The starting design is a 63-residue minibinder, two helices joined by a loop, modelled against a CopG family ribbon-helix-helix protein from unclassified Euryarchaeota. All structures and binding effects described here are computed, not measured.

Target sequence: MKNLQVRVGEDEVGELDRLADDMKLSRSEAARTALREGMRRLRMDRALARYLNLEFTLSRAAQYARVTIHEMARVASEKGIPFFRYSLVELRRDRERAEAWLKG

Starting design: GEEEDEEEEERREKIEELEEQLRQLRQLLASAEAAGDPSDRPLIANVKASIRVARRMLRALMA

The predicted pose of the binder on its target:
């Protein structure tokens, strides 16, 4: 376990302490919990952005977010992101090229 | 000619990739439907829609 030192505002420390009390955790335990959840959210947000931009496959996005492919697919679906992002423009272009080949 | 051969090979590779993606989508659909989890309703809808798109694209490429 390594020490991590960060500067946070007094309001943030106060909120952390109130959450720790409510959850019956030490300040340190509450902070570690918040950090894990924050990183999980950041990884998912980044994975979704790269999946949407066609930089990642669904499998790569799941790996980056450290979730199963099923969970990644569920999250993408909840956000309305289609799994198959082959645009109609790209499909029409490919079909037109094939038809041009047949005509000679 | 070489241009026609390269385009045909590119088309065949797209067909193979699309068939693989379709297999993966069908497996995901079967798994989600078997689980019966209501939280998977958007996932099932997305998979079904994606399968329809993939099949339409396959027909277009194979026509």
């Amino acid at each position: 376990m390594k020490n991590l030192q960060v500067r946070v505002g007094e309001d943030e420390v106060g909120e952390l302490d109130r959450l720790a009390d409510d959850m019956k955790l030490s300040r340190s335990e509450a902070a570690r919990t918040a950090l894990r959840e924050g990183m999980r959210r950041l990884r998912m947000d980044r994975a979704l952005a790269r999946y949407l931009n066609l930089e990642f496959t669904l499998s790569r996005a799941a790996q980056y977010a450290r979730v199963t492919i099923h969970e990644m697919a569920r999250v993408a679906s909840e956000k309305g992101i289609p799994f198959f992002r082959y645009s109609l423009v790209e499909l029409r272009r490919d079909r037109e090229r094939a038809e041009a080949w047949l005509k000679g | 000619g070489e241009e026609e051969d390269e385009e045909e090979e590119e088309r065949r590779e797209k067909i193979e990739e699309l068939e693989e993606q379709l297999r993966q989508l069908r497996q995901l659909l079967a798994s989600a439907e078997a689980a019966g989890d209501p939280s998977d309703r958007p996932l099932i809808a997305n998979v079904k829609a994606s399968i329809r798109v993939a099949r339409r694209m396959l027909r277009a490429l194979m026509a």

Binder helix 2 lays L43 against target H70, A73, R74 and F83, hydrogen-bonds to the target backbone through N46 and S50, and reaches target F84, Y86 and L91 with M57. From helix 1, L18, Q21 and L25 help cover target F83 and F84, while E10 and K14 form salt bridges with target R97 and D94. Loop residue D40 engages target H70 and R74. Each step modifies the incumbent, the best design so far, and all replacements are in the binder.

## Step 1: D40H/L43T

For D40H/L43T, predicted binding to the target is lower. In the incumbent, D40 hydrogen-bonds to target H70 and pairs with target R74, and L43 rests against both. The variant cannot be placed reliably, so lost charge and lost nonpolar surface are only plausible causes.

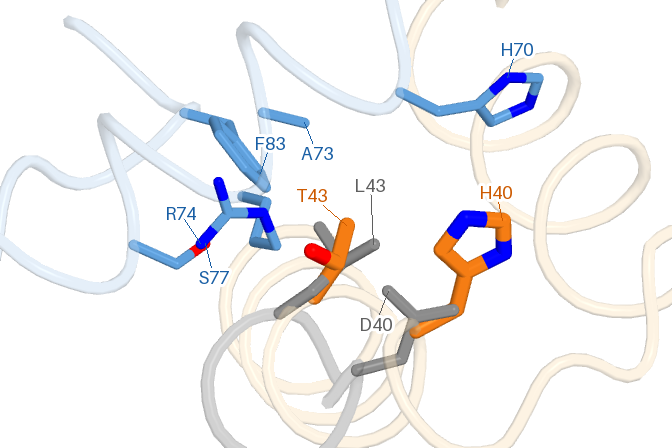
D40H and L43T near target H70, A73, R74 and F83, with old side chains gray, new ones orange and target residues blue. Throughout, dashed lines are the polar contacts of just the one model drawn; the description keeps to bonds found in a majority of the models.

## Step 2: D40K/A60V

All told, the D40K/A60V variant is predicted to bind more weakly. Lysine puts a positive charge where aspartate pairs with target R74, whereas A60 only grazes target R95. Charge reversal is the likelier cause, although there is no dependable model of the complex.

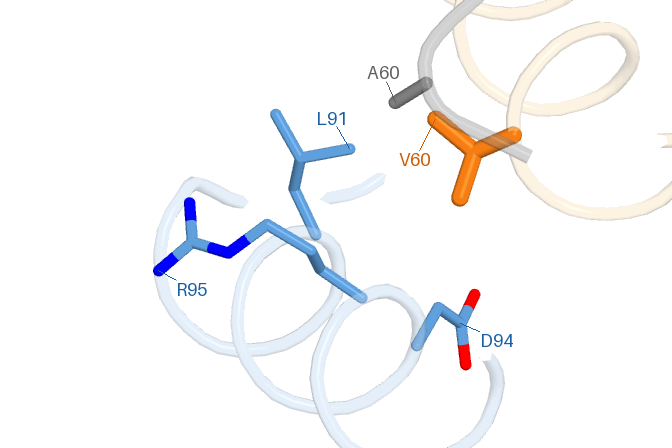
A60V near target L91, D94 and R95.

## Step 3: E7Y/S39R/P42A

Following E7Y/S39R/P42A, computed affinity increases greatly over the incumbent. Y7 trades the glutamate's hydrogen bond to target W101 for broader contact across R97, A98 and W101. R39 lies along target R74 despite their like charges, and binder D37 gains a salt bridge to that arginine. A42 keeps the proline's contact with target S77 and adds E78. Any of these may contribute, and all three replacements are carried forward.

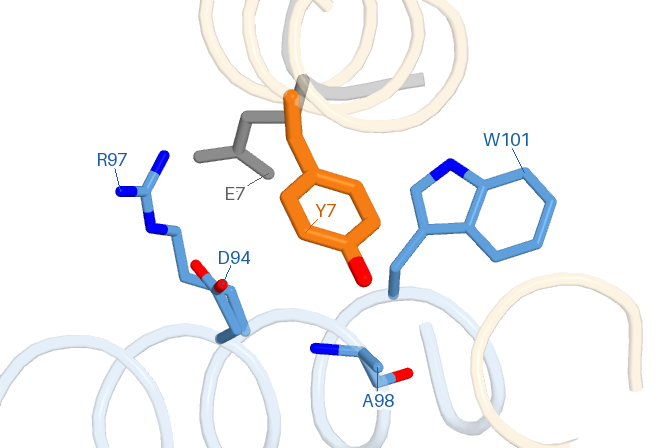
E7Y with target D94, R97, A98 and W101.

## Step 4: Y7F/M57L

Here Y7F/M57L keeps predicted binding about steady. Without the hydroxyl, F7 only skims target R97 and W101, while L57 meets target Y86 as the methionine now does. This suggests that close contact at position 7 is dispensable. The incumbent is retained.

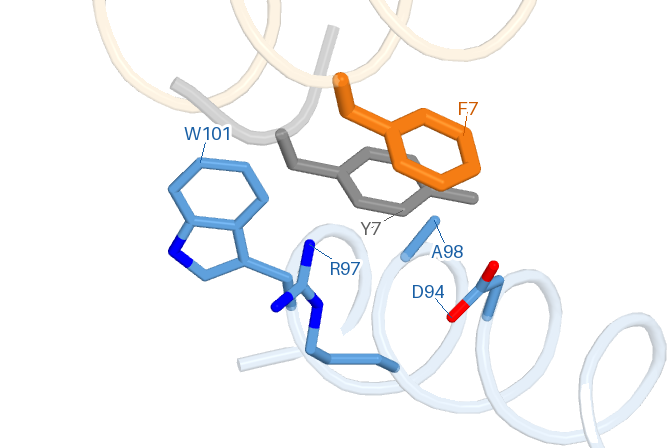
Y7F with target R97, A98 and W101.

## Step 5: K14M/Q21Y/R39Y

For K14M/Q21Y/R39Y, modelled binding is much lower. Methionine cannot reproduce the salt bridge from K14 to target D94 or its hydrogen bond to target Y86. The tyrosines put rigid rings where flexible side chains meet target F84 and R74. With no reliable placement of the variant, the cause remains open.

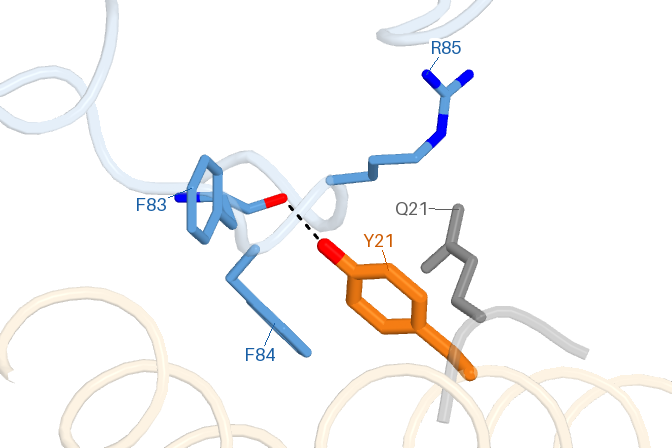
Q21Y beside target F83, F84 and R85.

## Step 6: E8L/N46Y

All told, the E8L/N46Y variant is expected to bind far more weakly. E8 has no lasting target contact, but N46 hydrogen-bonds to target S77 and the backbone of I81. A bulky ring probably cannot stand in for this compact amide, though the variant's bound arrangement is uncertain.

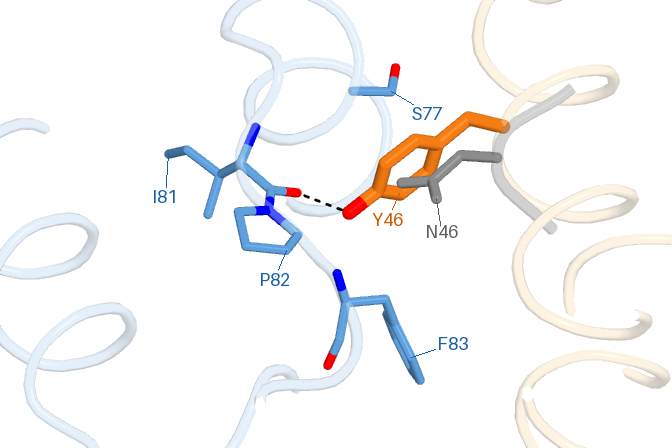
N46Y with target S77, I81, P82 and F83.

## Step 7: D40Y/A54Y

Predicted affinity following D40Y/A54Y decreases sharply from that of the incumbent. Y40 still touches target H70 and R74 but forms neither the hydrogen bond nor the salt bridge, and binder D37 and R39 also let go of R74. Y54 stays on target F84 and adds a hydrogen bond to the backbone of R85. The loop's losses appear to outweigh this and other new contacts.

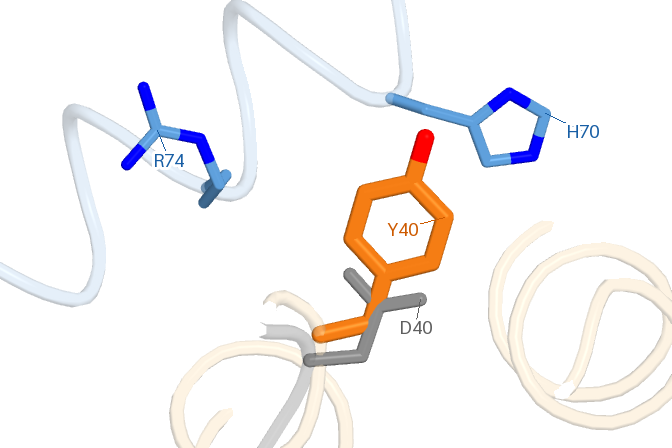
D40Y beside target H70 and R74.

## Step 8: K14Y/D40T

Here K14Y/D40T greatly lowers computed binding. The replacements remove the charges that pair with target D94 and R74, at opposite ends of the interface. Either loss could matter, and no trustworthy structure is available to distinguish them.

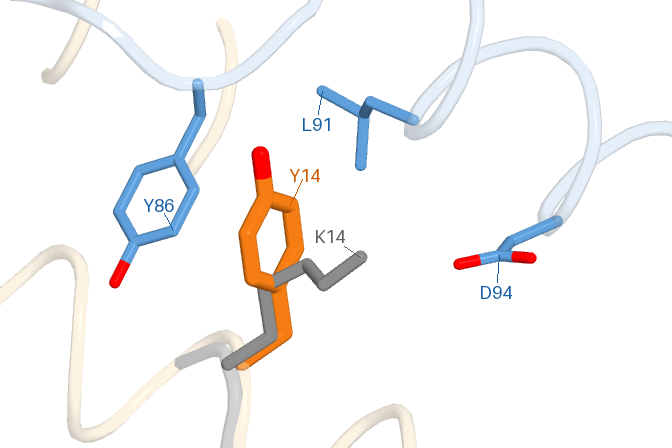
K14Y near target Y86, L91 and D94.

## Step 9: V47A/M57Y

For V47A/M57Y, predicted binding is higher. Where M57 contacts only target Y86, Y57 spans F84, Y86 and L91 and hydrogen-bonds to Y86, as suits a ring with a polar tip. A47 stays on target F83, and binder L28 gains target A73 and F83, perhaps because alanine leaves room. Binder Q21 and L43 lose touch with target F84 and F83, respectively. Both replacements enter the incumbent, their separate effects unknown.

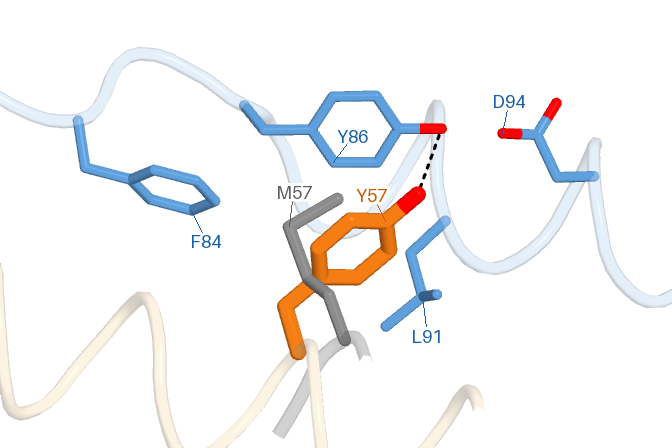
M57Y with target F84, Y86, L91 and D94.

## Step 10: D40L/A47V

All told, the D40L/A47V variant is predicted to bind much more weakly, and its position on the target is unresolved. Leucine resembles aspartate in shape but cannot make its polar bonds to target H70 and R74. Since earlier incumbents accommodate V47, D40L is the stronger suspect.

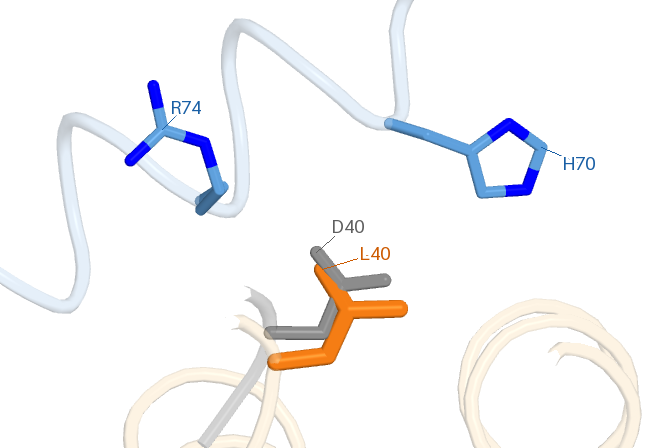
D40L beside target H70 and R74.

## Step 11: K14R/A47E

Following K14R/A47E, modelled affinity decreases relative to the incumbent. R14 preserves the salt bridge to target D94 and adds a hydrogen bond to Y86. E47 sets a carboxylate against target F83, and binder L28 loses target A73 and F83. The cost of burying charge on a nonpolar ring may exceed the gains along helix 1.

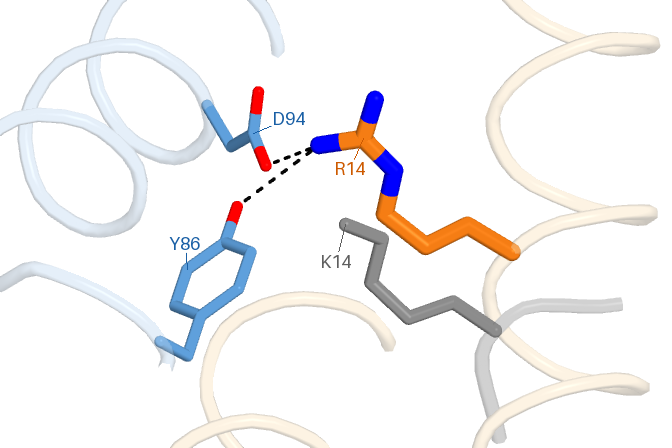
K14R with target Y86 and D94.

## Step 12: E4Y/R56Y/A60D

Here E4Y/R56Y/A60D leaves expected binding essentially unchanged. Y4 gains contact with target W101, position 56 stays out of the interface, and D60 gives up the alanine's marginal contact with target L91 and R95. These positions seem peripheral, and the replacements are not kept.

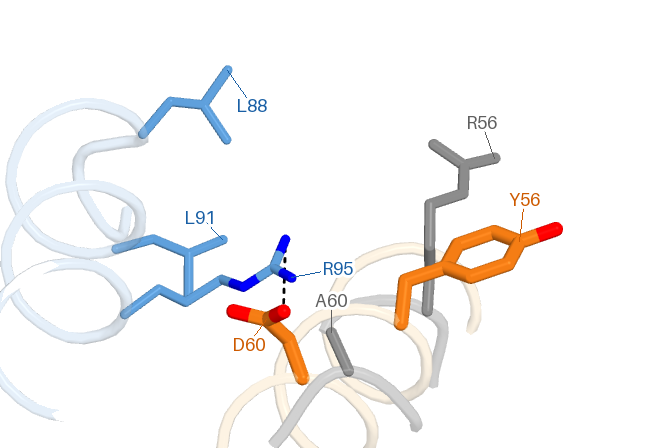
R56Y and A60D with target L88, L91 and R95.

## Step 13: D40H/Y57G

For D40H/Y57G, computed binding is far lower. H40 merely brushes target R74, and the salt bridges from binder positions 37 and 40 disappear. Glycine removes the ring spanning target F84, Y86 and L91 and may also loosen helix 2. Both changes plausibly contribute.

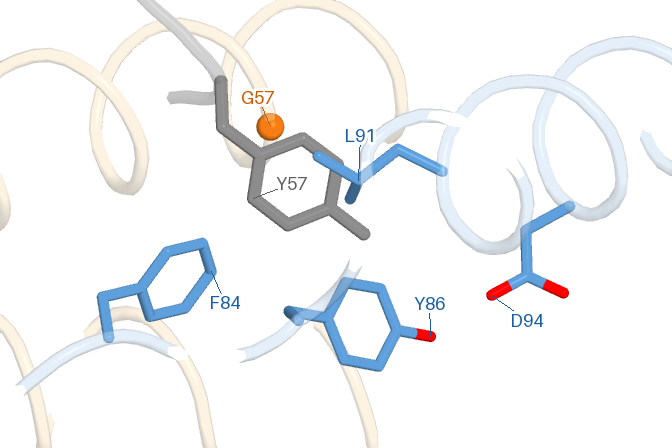
Y57G with target F84, Y86, L91 and D94.

## Step 14: S50D/Y57Q/L61I

All told, the S50D/Y57Q/L61I variant is modelled as binding far more weakly. Of the tyrosine's contacts, Q57 retains only a faint one with target Y86. D50 keeps the serine's hydrogen bonds to the backbone of target F83 and F84 but brings charge among nonpolar residues, and binder N46 loses its own bond to the F83 backbone. Position 61 remains off the interface, which points to the other two replacements.

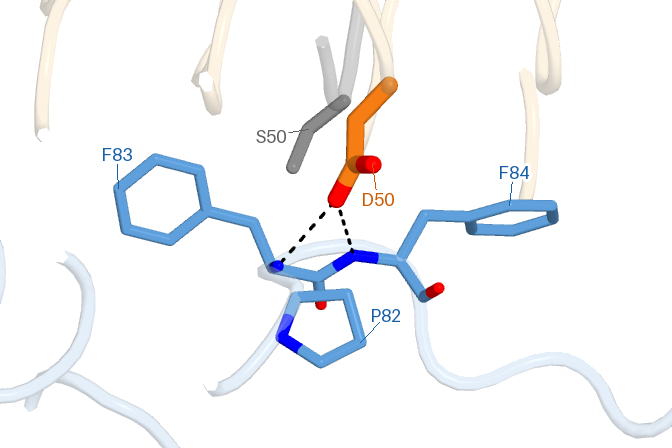
S50D beside target P82, F83 and F84.

## Step 15: L25W/V53Q

Predicted affinity following L25W/V53Q, with the incumbent as reference, increases. The leucine reaches only target F83, whereas the broad indole of W25 covers F83 and F84. Q53 stays against F84 as the valine does. Binder Q24 gains a hydrogen bond to target S59, and binder L28 exchanges target F83 for I69 and H70. Wider aromatic contact is a reasonable explanation, though it is not isolated, and both replacements are carried forward.

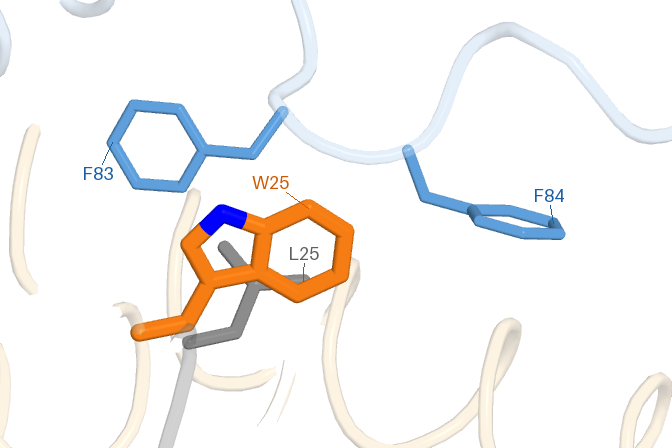
L25W with target F83 and F84.

## Step 16: Q24L/W25I/N46F

Here Q24L/W25I/N46F lowers predicted binding. L24 adds contact with target I69 but loses the hydrogen bond to S59, and I25 no longer reaches target F84. F46 lies against target S77 and G80 through F83 without any of the asparagine's hydrogen bonds. The added nonpolar contact apparently does not repay these losses.

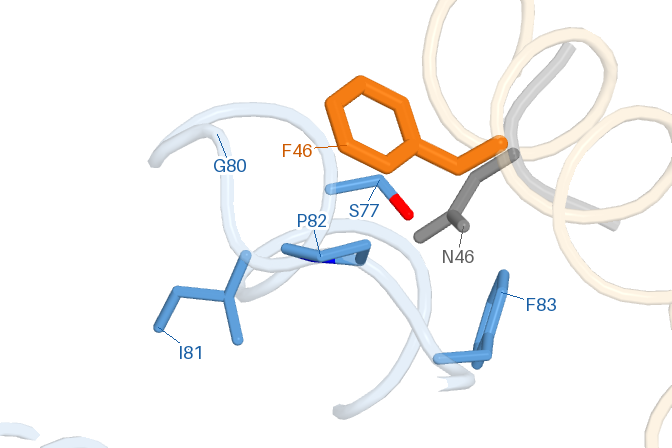
N46F with target S77, G80, I81, P82 and F83.

## Final design and target preferences

The best design overall is the incumbent from step 15, E7Y/L25W/S39R/P42A/V47A/V53Q/M57Y, which is predicted to bind far more strongly than the starting design.

Final sequence: GEEEDEYEEERREKIEELEEQLRQWRQLLASAEAAGDPRDRALIANAKASIRQARRYLRALMA

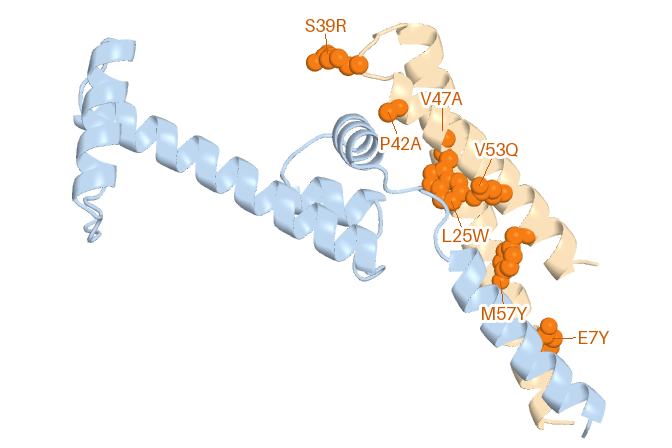
The whole final complex, with the target pale blue, the binder pale orange and side chains that differ from the start as orange spheres.

The predictions favor an uncharged cover for target F83 and F84. Large aromatics suit binder positions 25 and 57, with small residues at 47, 50 and 54 and leucines at 18, 28 and 43 extending the nonpolar surface. In the final model, Y57 also touches target L91 and hydrogen-bonds to target D94. Compact polar side chains, N46 and S50, bond to the target backbone in this same region.

They also favor complementary charges at both ends: binder D40 and D37 against target R74, and binder K14 and E10 against target D94 and R97. Every variant lacking D40 is predicted to bind more weakly, although each carries another replacement. Y7, R39 and A42 are favored as a group, but Y7 has no steady contact in the final model.

The changes to avoid, as inferred from combined replacements, are removing the aspartate at 40, placing a ring at 46, introducing acids at 47 or 50, and trading the aromatics at 25 or 57 for smaller side chains.